# Side-chain swaps in a minibinder against a peptidase C39 domain

The binder covers a surface of helices and loops on a peptidase C39 domain-containing protein from Ruminococcus gnavus. This surface mixes nonpolar side chains, negatively charged aspartates and glycines that leave the backbone accessible. The 89-residue minibinder faces it with a sheet of strands.

Target sequence: MFQKKVHYVSQLGSMDCGIACLTMILNYYGCKSDIVDIGAEIQIGRDGMTLAQMKKIAEKHGFKFAAYQYNHEEKNLIEYLPAILCNDSHYVVVDKTKKKGKYILFDPANGRRVVDFLELRNGYKDISCVRYSK

Starting binder sequence: MSRTARMLARIAYGVIVEYNAKPERSYYLYDPKKGMSMYVVVMRRGNKTRIVVVEAEPTEEPNVRKVKLVVRSKDGKFREEYTFYRRLQ

Predicted starting complex, target first:
């Protein structure tokens, strides 16, 4: 029996980090799409990929999408991993590791790295979670 | 189609013709705050698939864009990158 894991997807240019993040999450839940497949579903992308566009695409694939603001509590983040985190200009995916208090950050621009919760809290003000039950 | 989107598409399709390939899926993104644009197209010839990424950002001259062109394989093992300037028509 094998544990699910996030498979890293890099962004293709400077503007498609949100598409890469959504691709990683949808593939985690079994969609088997590449970044161009997901990007081609965007009909109107004025500021790259918005949370509203992420929601529409996730729902088209049969998943629920919900966005939350975290209350600075680590337990609330853990409940929703793997999740998309964002700030004013960038999206990343975060998943837990086997070590308490350590997370793996999948940054479409910069690769994968291990971080602690304080770095996530300071770097990303909003937590966007993709929650699925099919 | 905007002049910038047309320019990026022409650059991408020039690459497709040069590779003797066929276009498949594509998308276009535009950031009005920064004036940046991006066009992505997947092209295929036989068993080989390549991704063409063309980005444009503004310069000090209103009708000139700084263009970054990347042609790469899906796994990233093949990658060519070019930077040049292009006048909008």
């Amino acid at each position: 029996m094998f544990q699910k894991k996030v498979h890293y997807v890099s962004q293709l240019g400077s503007m498609d980090c949100g598409i890469a993040c959504l691709t990683m999450i949808l593939n985690y839940y079994g969609c088997k799409s590449d970044i161009v497949d997901i990007g081609a579903e965007i009909q109107i992308g004025r500021d790259g990929m918005t949370l509203a566009q992420m929601k529409k695409i996730a729902e088209k694939h049969g998943f629920k999408f919900a966005a939350y603001q975290y209350n600075h509590e680590e337990k609330n983040l853990i409940e929703y991993l793997p999740a998309i985190l964002c700030n004013d200009s960038h999206y990343v995916v975060v998943d837990k590791t086997k070590k308490k208090g350590k997370y793996i950050l999948f940054d479409p621009a910069n690769g994968r790295r291990v971080v602690d919760f304080l770095e996530l809290r300071n770097g990303y003000k909003d937590i966007s979670c993709v929650r699925y039950s099919k | 189609m905007s002049r910038t989107a047309r320019m990026l598409a022409r650059i991408a399709y020039g690459v497709i013709v040069e590779y003797n390939a066929k276009p498949e899926r594509s998308y276009y993104l535009y950031d009005p705050k920064k004036g940046m644009s991006m066009y992505v197209v997947v092209m295929r010839r036989g068993n080989k698939t390549r991704i063409v990424v063309v980005e444009a950002e503004p310069t000090e001259e209103p009708n000139v864009r700084k263009v970054k062109l990347v042609v790469r394989s899906k796994d990233g093992k093949f990658r060519e990158e070019y930077t040049f300037y292009r006048r909008l028509q």

All structures and effects on binding described here are computed predictions, plausible but not measured. Each trial makes one or more swaps in the parent sequence, the best binder so far, and only improvements are carried forward. Swapped positions always belong to the binder.

## Trial 1: P to R at position 32, E to Y at position 55, K to R at position 74

Q: True or false: relative to the parent sequence, these swaps would favor binding.

A: False; they are predicted to disfavor it. R32 gains a salt bridge to target D47, but binder positions 74 and 25 both lose theirs to target D34. Y55 keeps a hydrogen bond to the backbone of target S14 but loses the one to its side chain. The losses may outweigh the new charge pair.

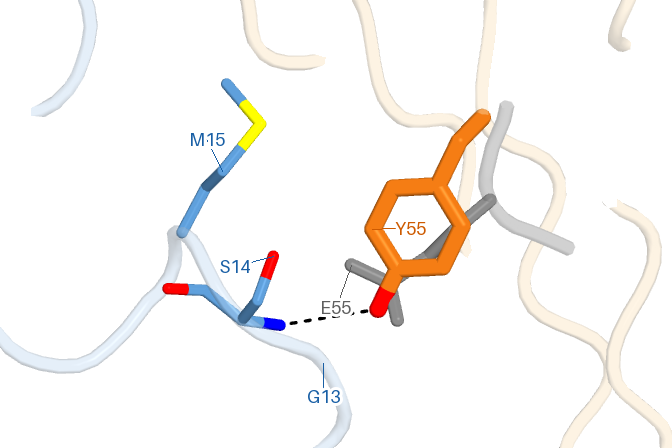
E to Y at position 55, with the old side chain gray, the new one orange and target G13, S14 and M15 blue. Throughout, dashed lines are the polar contacts of just the one model drawn; the description keeps to bonds found in a majority of the models.

## Trial 2: V to I at position 40, E to L at position 55

Q: Is this variant a gain, a loss or neutral for binding?

A: A large predicted loss, with no reliable placement of the binder. In the parent sequence, V40 on strand 2 only grazes target L12 and V36, while E55 on strand 3 hydrogen-bonds to target S14. Leucine's side chain cannot make those bonds, which may explain the result.

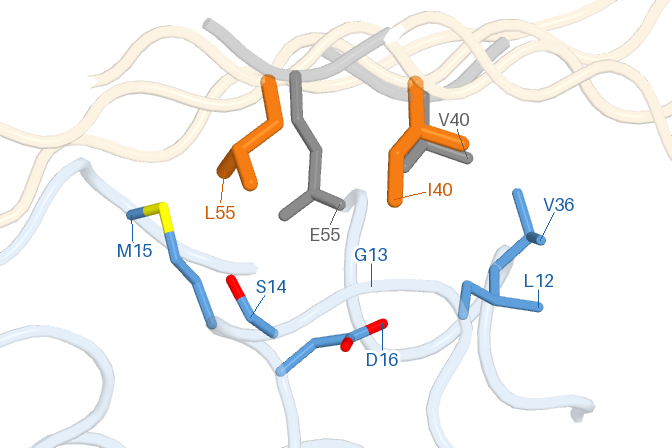
E to L at position 55 and V to I at position 40, with target L12, S14 and V36.

## Trial 3: R to A at position 10, D to L at position 31, M to Q at position 38

Q: Does this variant retain, exceed or fall short of the parent sequence's binding?

A: It roughly retains the predicted binding and is not kept. L31 removes a negative charge near target D47 and rests against target M15. On strand 2, Q38 trades contact with target L12 and G13 for hydrogen bonds to target D16 and the M15 backbone. Position 10 makes no lasting contact in either form.

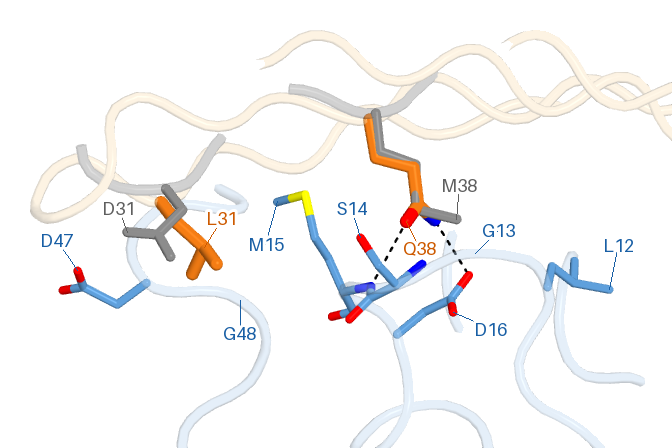
M to Q at position 38 and D to L at position 31, with target M15, D16 and D47.

## Trial 4: A to I at position 9, N to K at position 20, M to Q at position 38

Q: True or false: these swaps would favor binding.

A: True, as modelled, and all three enter the parent sequence. Where M38 offers only packing, the Q38 amide hydrogen-bonds to target D16 and the backbone of target S14 and M15. Helix position 9 and loop position 20 have no stable target contact before or after. No single swap can be credited.

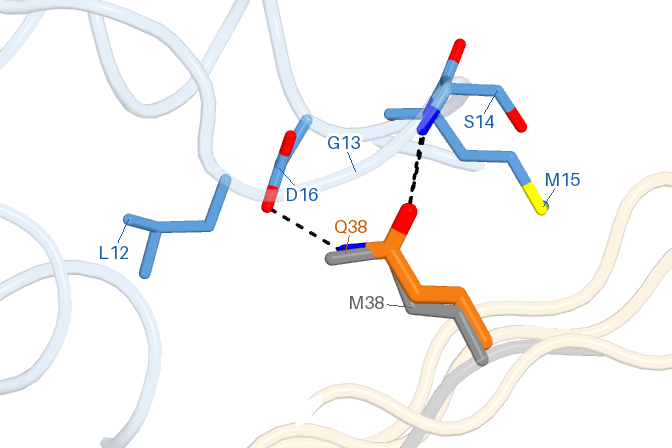
M to Q at position 38, with target S14, M15 and D16.

## Trial 5: Q to M at position 38

Q: Is this reversal a gain, a loss or neutral?

A: Neutral in the prediction, so Q38 stays. Methionine gives up the hydrogen bonds and lies against target L12, G13, M15 and D16, apparently an even trade. The contacts therefore leave the previous gain unexplained.

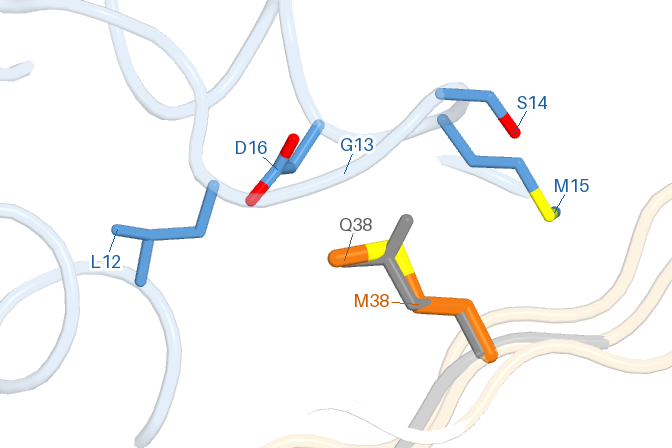
Q to M at position 38, with target L12 through D16.

## Trial 6: E to K at position 55

Q: Does this variant retain, exceed or fall short of the parent sequence's binding?

A: It is predicted to fall far short. K55 still hydrogen-bonds to target S14 but loses the bond to its backbone and the packing against target G13 and S14. Binder K74 also loses its salt bridge to target D34. This loop probably prefers glutamate, which can accept hydrogen bonds where lysine only donates.

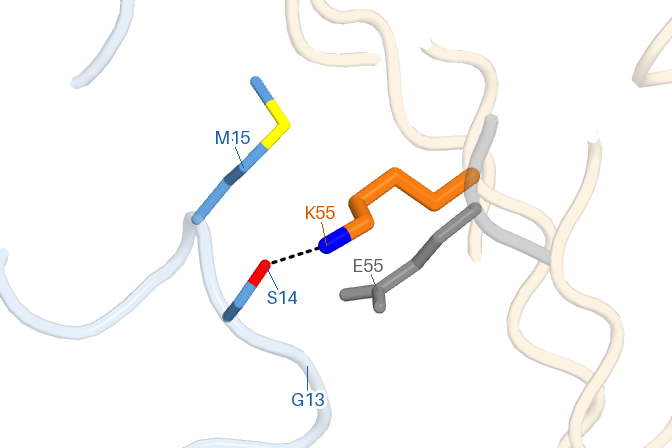
E to K at position 55, with target G13, S14 and M15.

## Trial 7: R to H at position 25, E to G at position 55

Q: True or false: this pair would favor binding.

A: False; predicted binding is much weaker. On strand 1, R25 forms salt bridges to target D34 and D37, whereas the shorter, mostly neutral histidine only hydrogen-bonds to D37. Glycine at position 55 lets go of target G13 and S14. Both losses may contribute.

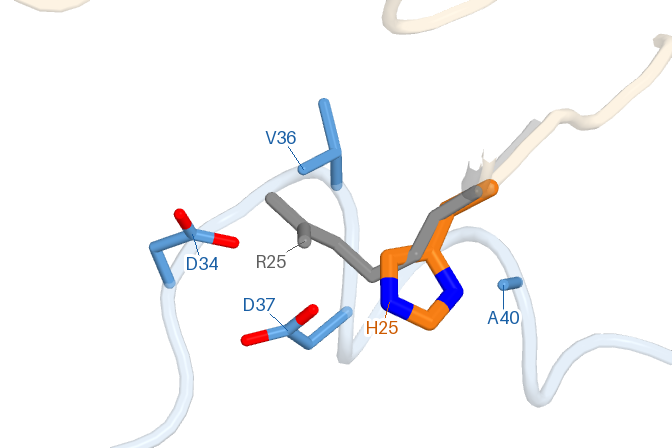
R to H at position 25, with target D34 and D37.

## Trial 8: L to E at position 29, Y to W at position 30, Q to L at position 38

Q: Is this variant a gain, a loss or neutral?

A: A large computed loss. L29 on strand 1 sits against target M15, D16 and I19, while E29 instead meets target G48 and the M49 backbone. L38 loses glutamine's hydrogen bonds, and W30 gains a backbone bond to target G48. Putting a charge in place of nonpolar L29 may be costly, but that swap is not isolated.

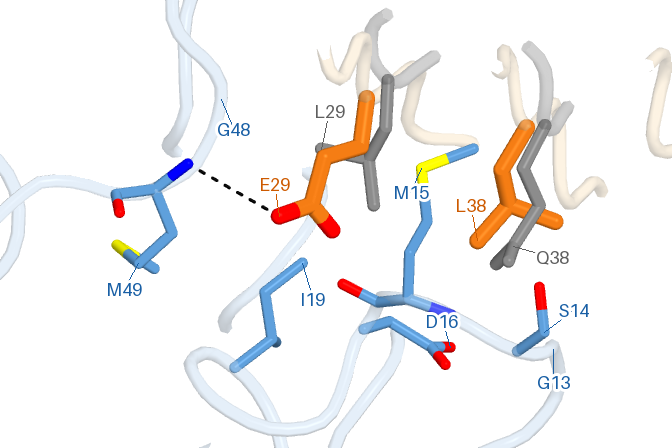
L to E at position 29 and Q to L at position 38, with target M15, D16, I19, G48 and M49.

## Trial 9: Y to K at positions 27 and 28

Q: Does this variant retain, exceed or fall short of the parent sequence's binding?

A: It falls far short in the prediction, and its bound position is uncertain. On strand 1, Y27 covers target I19, V36 and G39 and hydrogen-bonds to target D16, while Y28 touches target I44. Flexible, charged lysines are probably poor substitutes for rings on this largely nonpolar patch.

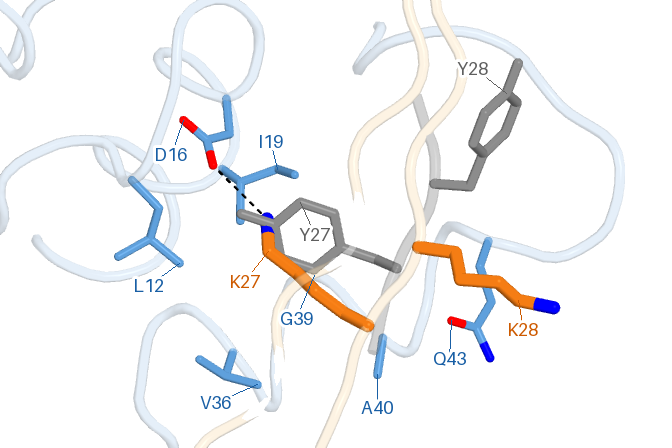
Y to K at positions 27 and 28, with target D16, I19, V36 and G39.

## Trial 10: Y to W at position 27, P to K at position 32, Q to I at position 38

Q: True or false: these swaps would favor binding.

A: False; they are expected to disfavor it strongly, and no dependable complex emerges. The swaps enlarge the ring beside target I19, replace a rigid proline touching target D47, and remove the amide bonded to target D16. Without trustworthy new contacts, the cause stays open.

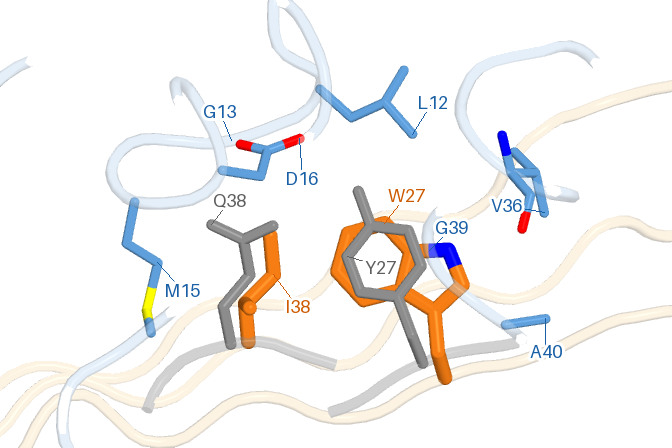
Y to W at position 27 and Q to I at position 38, with target M15, D16, V36 and G39.

## Trial 11: Y to N at position 27

Q: Is this swap a gain, a loss or neutral?

A: A predicted loss. N27 touches target G39 and A40 and hydrogen-bonds to the V36 backbone, but no longer reaches target D16 or I19. Binder Q38 also loses its bonds to the target backbone. Despite new packing by binder L29 and V40, asparagine seems too small to replace the ring.

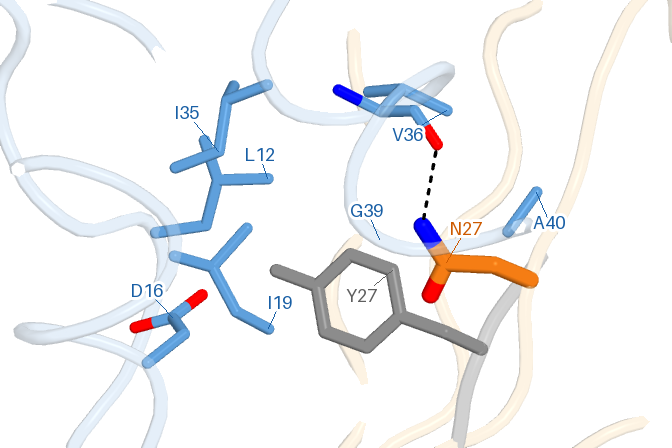
Y to N at position 27, with target I19, V36, G39 and A40.

## Trial 12: E to G at position 55

Q: Does this variant retain, exceed or fall short of the parent sequence's binding?

A: It falls short, as modelled. With no side chain, G55 loses glutamate's hold on target G13 and S14, and binder K74 loses its bridge to target D34. The drop is milder than in trial 7, suggesting that H25 adds a cost there.

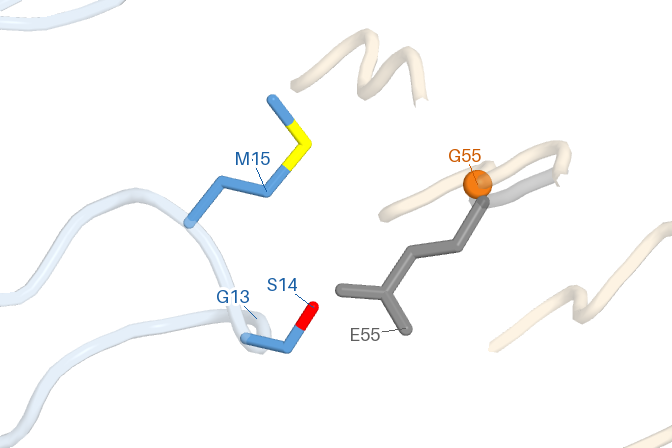
E to G at position 55, with target G13, S14 and M15.

## Trial 13: R to I at position 25, Y to F at position 27

Q: True or false: this pair would favor binding.

A: False; computed binding weakens. I25 touches target V36 and A40 but cannot form salt bridges with target D34 and D37. F27 stays against target I19 and G39 but lacks the hydroxyl that bonds to target D16. Nonpolar contact apparently does not repay these polar losses.

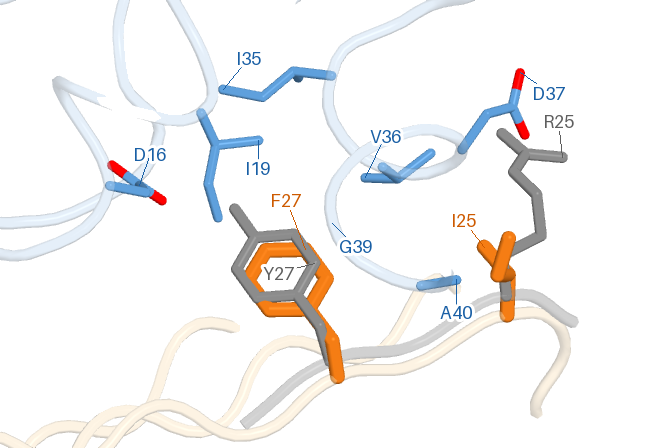
Y to F at position 27 and R to I at position 25, with target D16, I19, D37 and A40.

## Trial 14: L to A at position 8, R to K at position 25

Q: Is this variant a gain, a loss or neutral?

A: A predicted gain, and both swaps join the parent sequence. K25 preserves the salt bridges to target D34 and D37 and adds contact with target V36. Lysine's charged tip and hydrocarbon stem may suit this mixed surface. Helix position 8 has no persistent target contact, though an indirect contribution is possible.

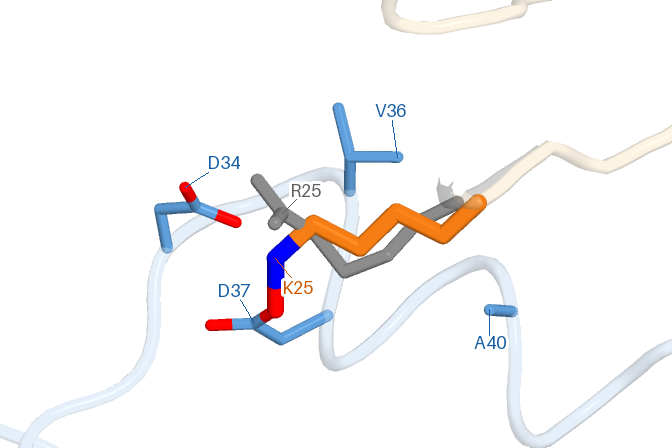
R to K at position 25, with target D34, V36 and D37.

## Trial 15: K to Y at position 25

Q: Does this variant retain, exceed or fall short of the parent sequence's binding?

A: It is expected to fall far short. Y25 rests on target A40, giving up contact with target V36 and the salt bridges to target D34 and D37. This acidic patch appears to need a positive partner.

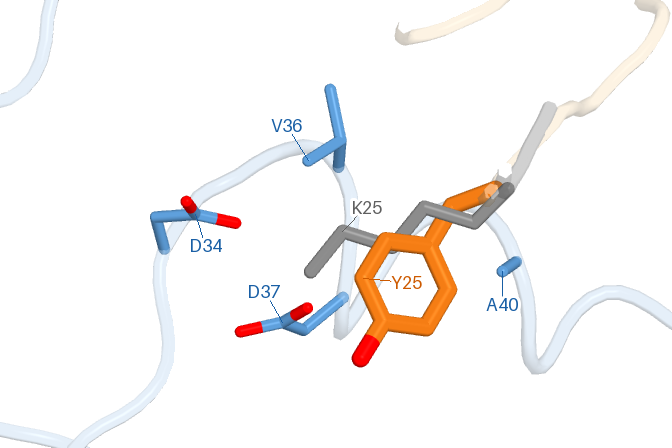
K to Y at position 25, with target D34, D37 and A40.

## Trial 16: V to F at position 42, V to Y at position 53

Q: True or false: this pair would favor binding.

A: False; predicted binding drops sharply, with no convincing bound arrangement. V42 on strand 2 and V53 on strand 3 meet target V36 and L12, respectively. Bulky rings may crowd these sites, although either swap could be responsible.

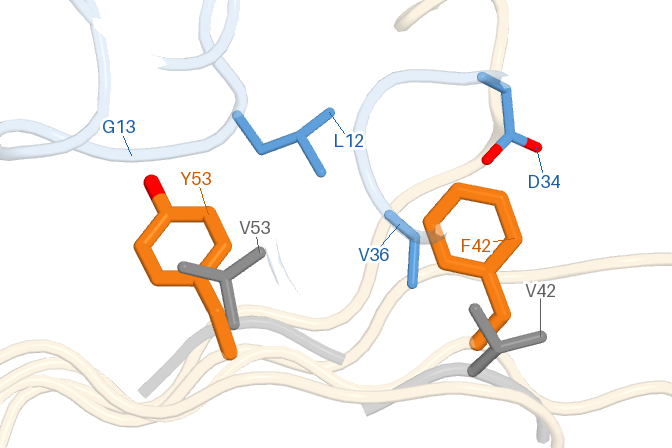
V to Y at position 53 and V to F at position 42, with target L12 and V36.

## Trial 17: L to H at position 29, E to P at position 55

Q: Is this variant a gain, a loss or neutral?

A: A large modelled loss, and the binder cannot be placed reliably. Histidine brings polarity where L29 meets target M15 and I19. Proline removes the carboxylate bonded to target S14 and may distort strand 3. Their effects cannot be separated here.

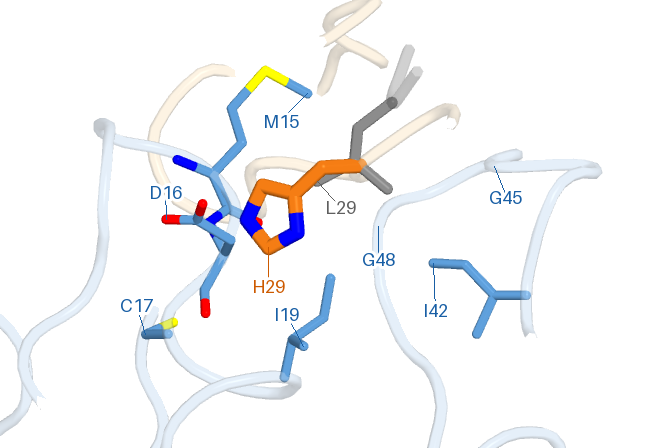
L to H at position 29, overlaid on the earlier design's pose, with target M15, D16 and I19.

## Trial 18: Y to W at position 27

Q: Does this variant retain, exceed or fall short of the parent sequence's binding?

A: It is predicted to exceed it and becomes the parent sequence. W27 loses the hydrogen bond to target D16, but its broader ring keeps target I19, V36 and G39 and adds L12 and Q43. Binder Y28 gains backbone hydrogen bonds with target Q43 and G45, while binder L29 trades target D16 and I19 for G48. Wider packing and backbone pairing plausibly explain the gain. The loss in trial 10 thus probably involves the accompanying swaps or the earlier parent sequence.

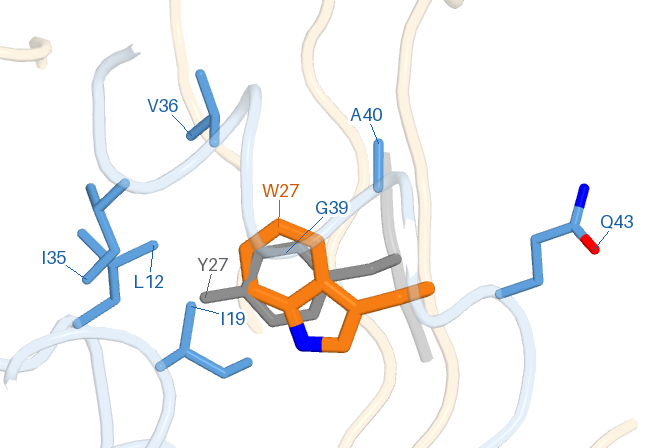
Y to W at position 27, with target L12, I19, V36, G39 and Q43.

## Trial 19: K to Y at position 25

Q: True or false: with binder W27 in place, this swap would favor binding.

A: False; it is again predicted to disfavor binding strongly. K25 now touches target D37 and A40 and forms a salt bridge with D37. Tyrosine keeps only the A40 contact, again pointing to the value of the charge.

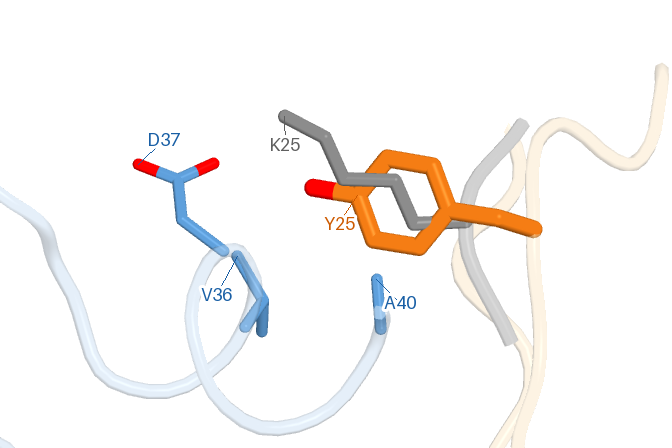
K to Y at position 25, with target V36, D37 and A40.

## The resulting design

The best design comes from trial 18, and its predicted binding is far better than the starting binder's, with a confidently modelled interface. It carries L to A at position 8, A to I at position 9, N to K at position 20, R to K at position 25, Y to W at position 27 and M to Q at position 38.

Final sequence: MSRTARMAIRIAYGVIVEYKAKPEKSWYLYDPKKGMSQYVVVMRRGNKTRIVVVEAEPTEEPNVRKVKLVVRSKDGKFREEYTFYRRLQ

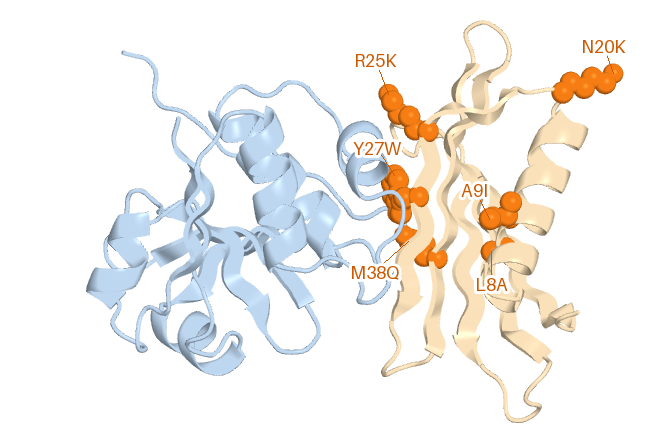
The final complex, with the target pale blue, the binder pale orange and side chains that differ from the start as orange spheres.

## What this target wants from a binder

The predictions favor a positive side chain at position 25 beside target D37, a large aromatic at position 27 over target I19, V36 and G39, and a hydrogen-bond acceptor at position 55 facing target S14. Lysine, tryptophan and glutamate, respectively, fill these roles in the best design.

Around them, the backbones of binder Y28 and Y30 pair with the target loop from Q43 to G48, and binder K74 forms a salt bridge with target D34. Position 38 accepts glutamine or methionine about equally. The predictions also favor keeping nonpolar leucine at position 29 and compact valines at positions 42 and 53, though that evidence comes only from combined swaps.

They argue against removing the positive charge at position 25, putting a small polar residue at position 27, or replacing the glutamate at position 55.